Side-chain replacements in a minibinder for a bL12 domain-containing protein

The target is a large ribosomal subunit protein bL12 C-terminal domain-containing protein from Pseudomonadota: MKPFPEALRTFLAQGTVVGDLLLPMHYATPDHFEAFQSGFRTQGLTGESLVSEADGGWHPQWYVIALSGLDDPLFIATDEADSGYPVYTAPHGAGRWDALQIAPDLATFGRLLQALAEVTDDDLESERLVRTATGSVNEYWREIFDARVEQAELEEELPTDDVPCDPDDFTSGDLMVTALGPQKLKVVQLVSQCRGLALKDALALVEAPEFQVACGVRRSLHHLIAKLEALGATVAFRPARSPGR

The starting binder has 65 residues: MTFLQERFIEFLGRLAELREQGFTPRELIFLYRMEVRQTERQYPEEFTEEDRAFMRREFRAFLNQ

Structure prediction before any mutation:
């Protein structure tokens, strides 16, 4: 995609995560934008083109800008610059790409996401914001609000808990060590256990400037993060984009 | 039971393990909603409203244990 549109750069730099499963959770970056297209424009294992003008195909003008919590693509068409790039989505795993417009342009979608992030507990205001920004509440937005109602109904059946979920905790990804700290051998032992490596292979792995300890849902990694930090290691969780999808 | 309903019962077994690890009810609800949505997407022609109702009913029972 060249030249890289300023509207897209602005939207990606914002990177708002509201937390709803169908809203953006993982944003493209300008520096790795072509790699972000893996599984949509190109086959991740072979690099072969997957674009097609056939009905239900991935149109050659479509570029993924974000993924939802279900890995649904949120995308724009490069030939719609004059409209400010209307935003589309399509269900992942349906065997075809049936685009549904969810916002009239990138700037409006970015502002809508920011506004929604401020009123997540107010479904009436959220619905008003969507209707104002997009002109309606289509089936994509209706599903988001229906899911919020179901969430609230299930939560009413529980004892009161004032601690909200961190939506980032349900993201899959890689747990990396980016600095080993003073307890190298303890870190090596932990890596050996987590990766199923012989100690010699774990020793070799930790010689890299950074290395992966585990992968999985971030919430399931909390105990491991705490162990590594207690050993003085610096860790980073990197949300997965599955390059082999 | 349908195969989707059987698959969901196995999923509840995995949720029980996560609850033993200290996952909160709100976290379990989020995982349930993800699982139902993913099941619907993987099996769009097989997934019925009867399956959805079964899953909701069984999950509510699980939460109230």
């Amino acid at each position: 995609m060249k030249p890289f549109p300023e509207a897209l750069r602005t939207f990606l730099a914002q990177g708002t995560v509201v937390g709803d499963l169908l809203l953006p959770m993982h944003y493209a970056t300008p520096d790795h934008f072509e790699a972000f297209q893996s599984g949509f424009r190109t086959q991740g294992l072979t690099g072969e083109s997957l674009v097609s003008e056939a009905d239900g195909g991935w149109h050659p003008q479509w570029y993924v800008i974000a993924l939802s919590g279900l890995d649904d693509p949120l995308f724009i068409a490069t030939d719609e610059a004059d409209s400010g790039y209307p935003v589309y989505t399509a269900p992942h795993g349906a065997g075809r790409w049936d685009a549904l417009q969810i916002a009239p342009d990138l700037a409006t979608f970015g502002r809508l996401l920011q506004a929604l992030a401020e009123v997540t507990d107010d479904d009436l205001e959220s619905e008003r914001l969507v209707r104002t920004a997009t002109g309606s509440v289509n089936e994509y937005w209706r599903e988001i609000f229906d899911a919020r109602v179901e969430q609230a109904e299930l939560e009413e059946e529980l004892p009161t808990d004032d601690v909200p979920c961190d939506p980032d905790d349900f993201t899959s990804g890689d747990l990396m060590v980016t600095a080993l700290g003073p307890q190298k051998l303890k870190v090596v032992q932990l890596v050996s256990q987590c990766r199923g490596l012989a100690l010699k292979d774990a020793l070799a792995l930790v010689e890299a400037p950074e290395f992966q300890v585990a992968c999985g849902v971030r919430r399931s990694l909390h105990h491991l993060i705490a162990k590594l930090e207690a050993l003085g290691a610096t860790v980073a969780f990197r949300p997965a984009r599955s390059p082999g999808r | 039971m349908t195969f989707l309903q059987e698959r969901f019962i196995e999923f509840l077994g995995r949720l029980a393990e996560l609850r033993e690890q200290g996952f909160t009810p709100r976290e379990l609800i989020f995982l349930y909603r993800m699982e139902v949505r993913q099941t619907e997407r993987q099996y769009p022609e097989e997934f019925t409203e009867e399956d959805r109702a079964f899953m909701r009913r069984e999950f509510r029972a699980f939460l109230n244990q």

The site combines nonpolar target residues, including L21, L70, L154 and F170, with an acidic stretch running from E143 to E157. The binder meets it with its second and third helices, while a loop reaches target R219. All structures and outcomes here come from a prediction model rather than measurement, and real binding may differ. Each variant is built on the working design, the best so far, beginning with the sequence above.

The first design is E27→K + L31→Y + R56→F. Binder E27 forms a salt bridge with target R219, L31 rests on target F170, and R56 pairs with target E150 and E153. The variant ranks worse, and the model cannot place it reliably. Lost charge pairing may contribute, but no single replacement can be blamed.

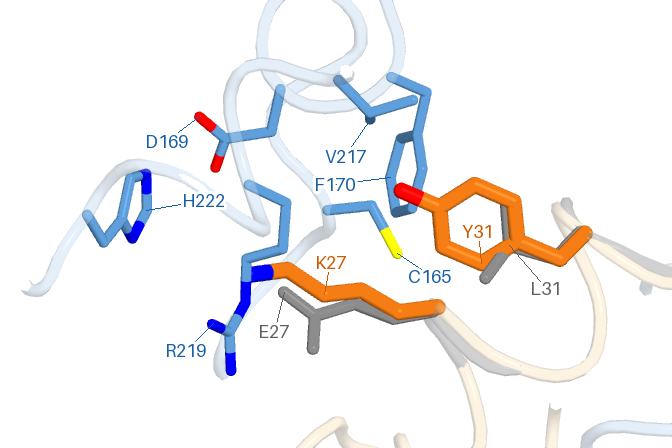
E27→K + L31→Y overlaid on the earlier pose near target D169, F170 and R219, with old side chains gray, new ones orange and target residues blue. The close-ups each come from a single predicted structure, whose polar contacts are dashed; the text goes by what most predictions agree on, which may be fewer bonds.

In T24→N + F30→L + M34→W, the original T24 has no steady partner, F30 touches target L21 and F170, and M34 also meets L21. Computed binding stays about level. N24 remains free, L30 keeps only target L21, and W34 shifts to target L70, suggesting some latitude in how this nonpolar patch is covered.

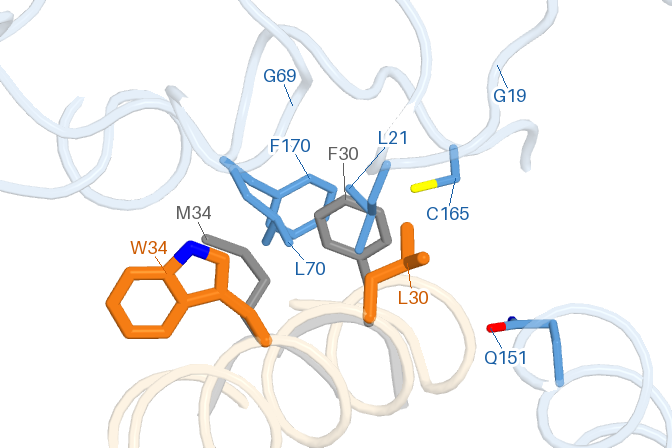
F30→L + M34→W beside target L21, L70 and F170.

Next comes R26→N + I29→E + Y32→M. Binder R26 pairs with target E155, I29 and Y32 lie against target L154, and Y32 hydrogen-bonds to target E150. Predicted affinity falls sharply, leaving no dependable binding arrangement. Plausibly, it is costly to give up those polar partnerships while putting a negative charge against a leucine in acidic surroundings.

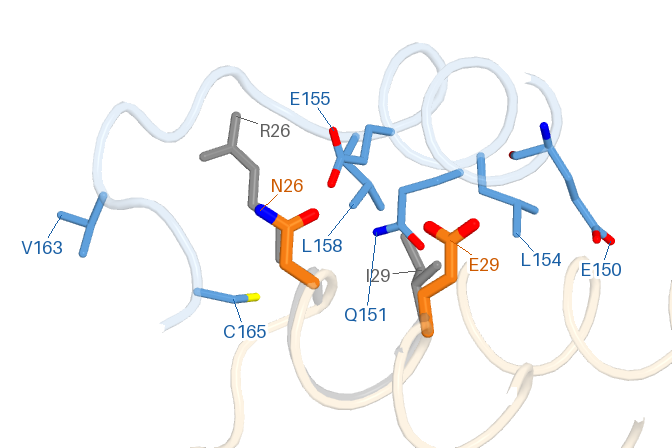
R26→N + I29→E overlaid on the earlier pose, with target L154, E155 and L158.

R26→F + R41→E + L63→R also alters the partner of target E155. Binder R41 bridges to target D72 and touches L70 and P91, while binder L63 has no consistent contact. This design comes out far behind in the prediction, and its position on the target is uncertain. The likely trouble is removing arginines that face acids, with the charge actually reversed at 41.

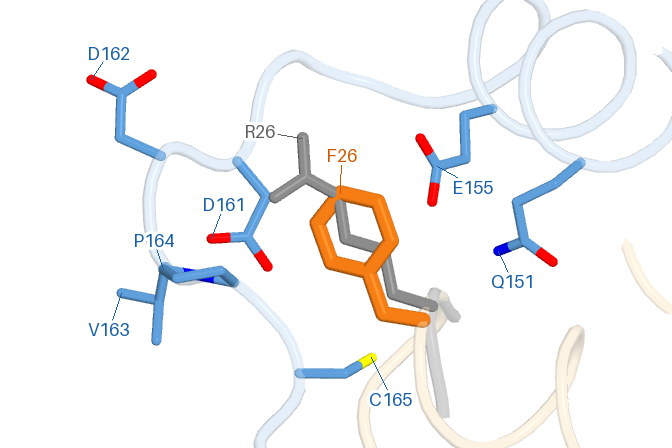
R26→F overlaid on the earlier pose, near target E155, V163 and C165.

R56→I alone replaces the binder arginine paired with target E150 and E153. The ranking hardly moves. I56 settles against target L154, and E150 trades its hydrogen bond with binder Y32 for a salt bridge with binder R37, so gains may offset losses.

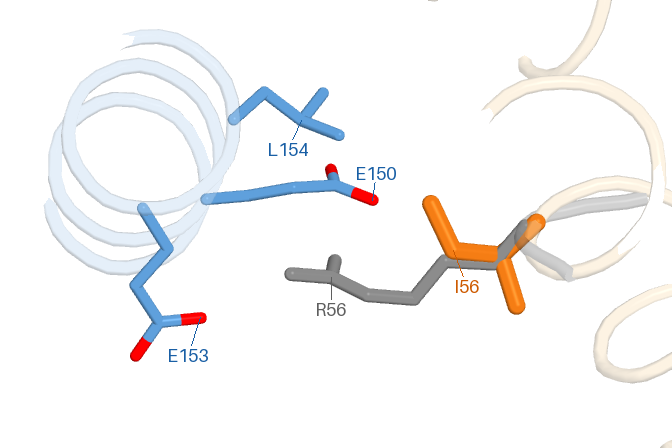
R56→I with target E150, E153 and L154.

R56→N puts a short, neutral amide in place of the same salt-bridging arginine. Predicted affinity is about unchanged. N56 hydrogen-bonds to target E150, and together with the isoleucine result this suggests that position 56 does not need a charge.

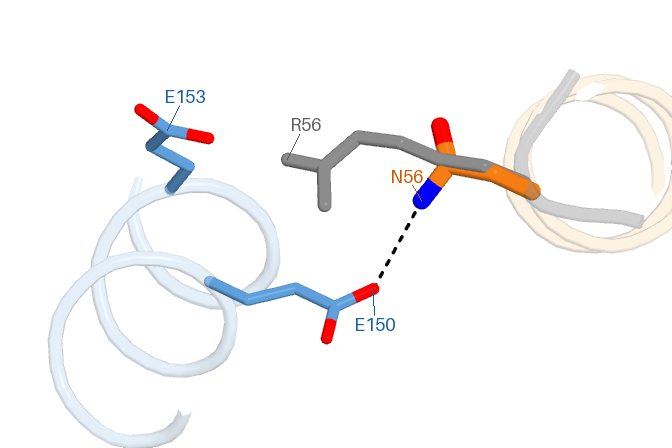
R56→N beside target E150 and E153.

T24→S trims a methyl group from a binder loop residue with no regular target partner. By the model, this design is about as likely to bind as the working design. Serine finds no partner either, which probably explains the indifference.

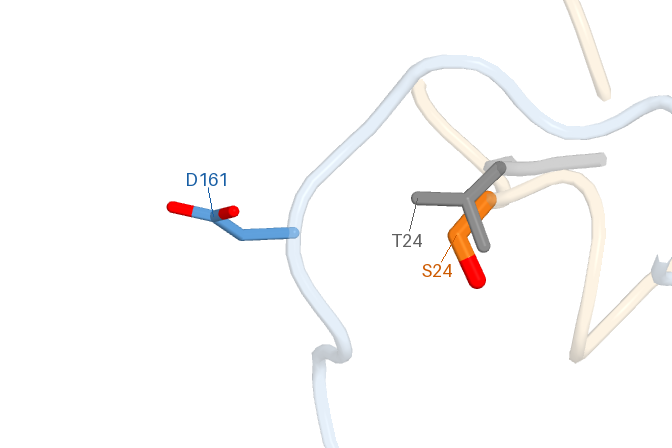
T24→S near target D161.

With L31→F, an aromatic ring replaces the binder leucine lying against target F170. The two designs rank about equally. F31 makes no lasting contact, and the backbone hydrogen bond from binder G22 to target R219 disappears. The contacts do not explain why these losses cost so little.

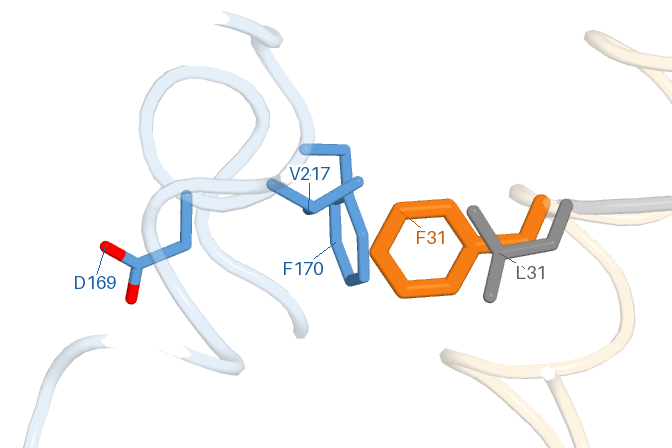
L31→F with target D169, F170 and V217.

R37→M changes a residue in the binder's second helix that leans on target L70 and forms a salt bridge with E143. Computed binding goes up, and this becomes the working design. M37 touches both target L21 and L70, while binder R41 takes over the pairing with E143. A flexible, nonpolar methionine probably suits these leucines better, especially when a neighbor can satisfy the acid.

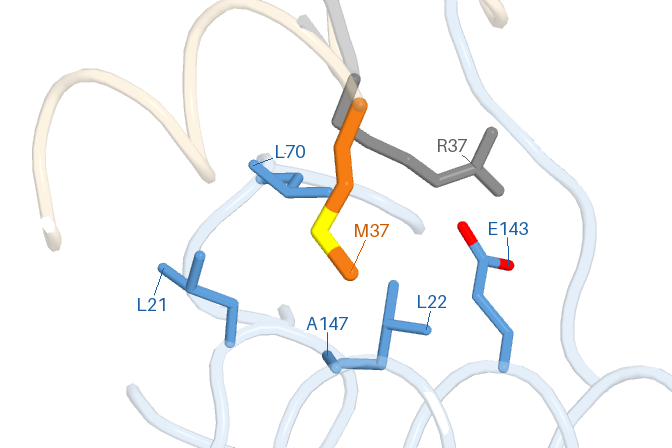
R37→M among target L21, L70 and E143.

On that background comes F30→Y + R33→L + N64→H. Here binder F30 contacts target L21, C165, P167 and F170. R33 touches target A147 and hydrogen-bonds to Q151, and N64 only grazes target E157. Predicted affinity rises greatly, and all three replacements join the working design.

Y30 keeps the same partners, L33 lies along target E150 and Q151, and H64 hydrogen-bonds to target E157. Binder I29 and L63 also gain contact with target Q151 and L158, respectively. A closer fit along this stretch of the target may be the reason, though the credit cannot be divided among the replacements.

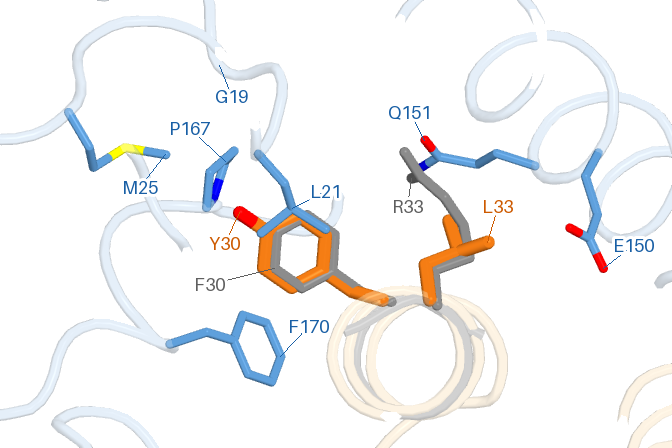
F30→Y + R33→L with target L21, E150, Q151 and F170.

T24→S + Y30→L + M37→I follows. Binder T24 now brushes target D161 and V163, Y30 occupies the patch around target F170, and M37 spans target L21 and L70. The model finds this design less likely to bind. S24 is free and L30 keeps the tyrosine's partners, but I37 loses target L21, and binder R41 slips off L70. Poorer coverage of the leucines is a possible cause, although the smaller side chain at 30 could also matter.

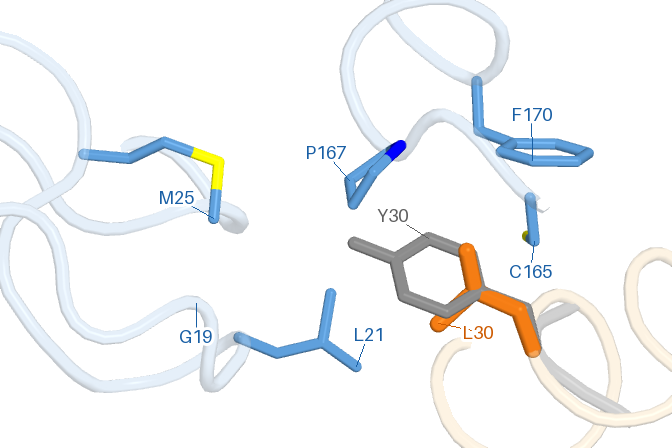
Y30→L beside target L21, C165, P167 and F170.

Y30→I + M37→W + Q42→Y changes the same two nonpolar contacts, plus a binder glutamine at the edge of target G93. It finishes roughly level with the working design, which stays. I30 loses target P167, W37 adds target L22 and A147, and Y42 rests against G93. Binder Q38 and R41 leave target L70, and R41 loses its bridge to E143. The extra aromatic contact may balance these losses.

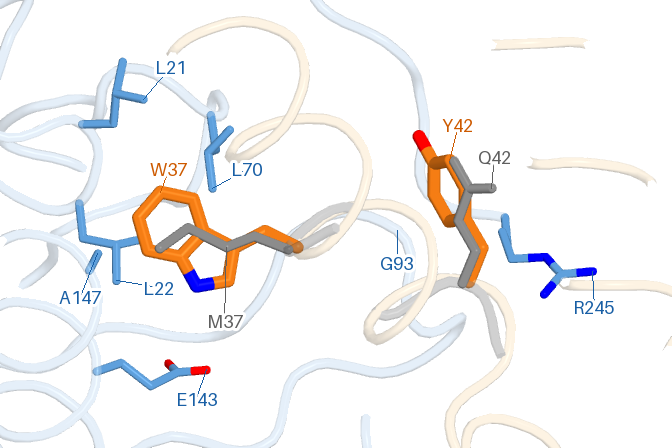
M37→W + Q42→Y with target L21, L22, L70, G93 and A147.

Q42→A shortens that same glutamine, which only skims target G93. Computed binding holds about steady. Alanine skims G93 too, so the longer side chain seems to add little.

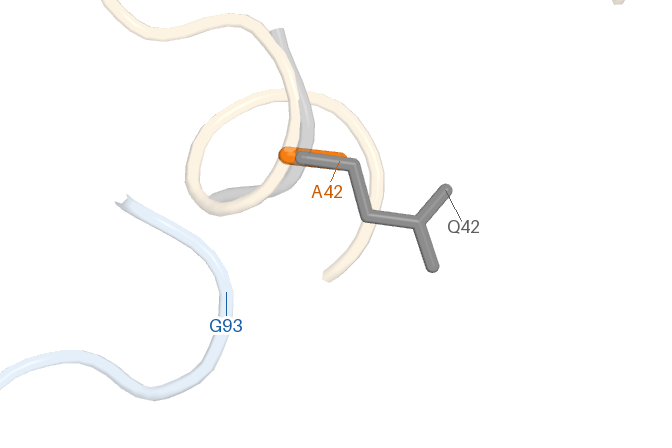
Q42→A next to target G93.

In Y30→K + L33→I + R60→P, the outgoing binder residues are the tyrosine by target L21 and F170, the leucine along target E150 and Q151, and an arginine paired with target E157. The design ranks far worse, with no trustworthy placement. Lysine would bring charge into a nonpolar patch, and proline would remove a salt bridge and could distort the third helix. Either might be responsible, and the isoleucine's effect is unknown.

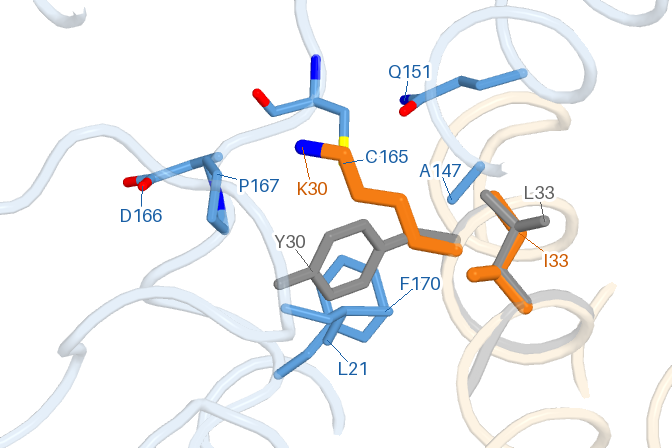
Y30→K + L33→I overlaid on the earlier pose, near target L21, Q151 and F170.

I29→W enlarges a binder residue nestled among target Q151, L154, E155 and L158. Computed binding goes down steeply. W29 retains only Q151 and L154, and neighboring contacts shift, with binder Y30 losing target C165. Tryptophan is probably too bulky for the space that isoleucine fills.

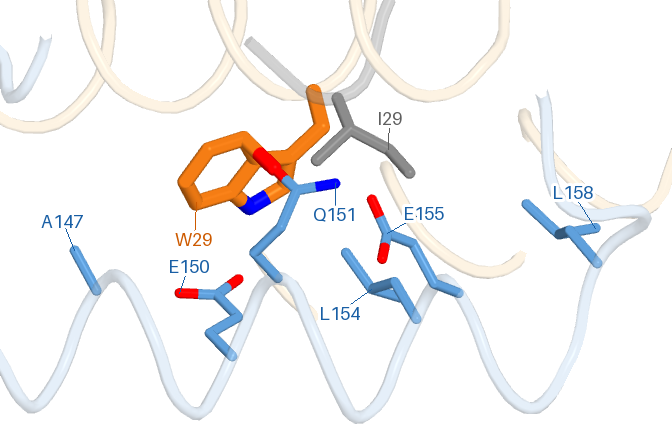
I29→W among target Q151, L154, E155 and L158.

The best design overall carries F30→Y + R33→L + M37 in place of R37 + N64→H. It ranks far better than the start and has a confidently predicted interface.

Its sequence is: MTFLQERFIEFLGRLAELREQGFTPRELIYLYLMEVMQTERQYPEEFTEEDRAFMRREFRAFLHQ

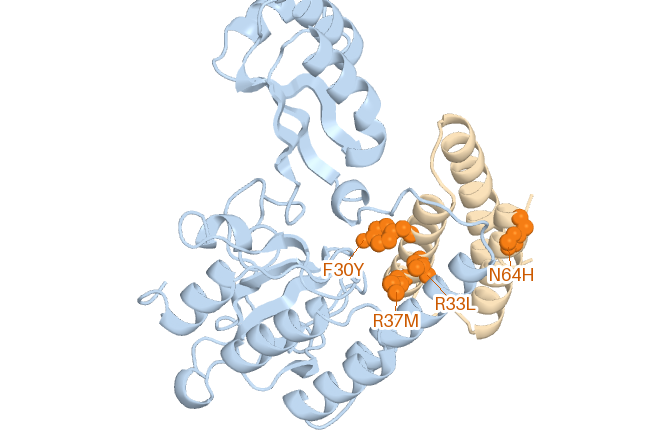
The final complex, with the target pale blue, the binder pale orange and side chains that differ from the start as orange spheres.

For this target, the predictions favor a binder whose second helix presents a largely nonpolar face: a compact isoleucine at 29, an aromatic or other hydrophobic residue at 30, and a side chain such as methionine at 37 that reaches both target L21 and L70. Binder Y30, L33 and H64 are favored as a group. Around that face, the better-ranked designs keep binder R26, R41 and R60 opposite target acids, E27 opposite target R219, and Y32 by target E150, though the evidence for these comes from combined replacements.

Binder positions 24, 31, 42 and 56 tolerate the single replacements tried. The clearest thing to avoid, by the model, is a bulky ring at 29. Combinations that put charge at 29 or 30, strip away several salt bridges or place proline in the third helix also lower predicted affinity.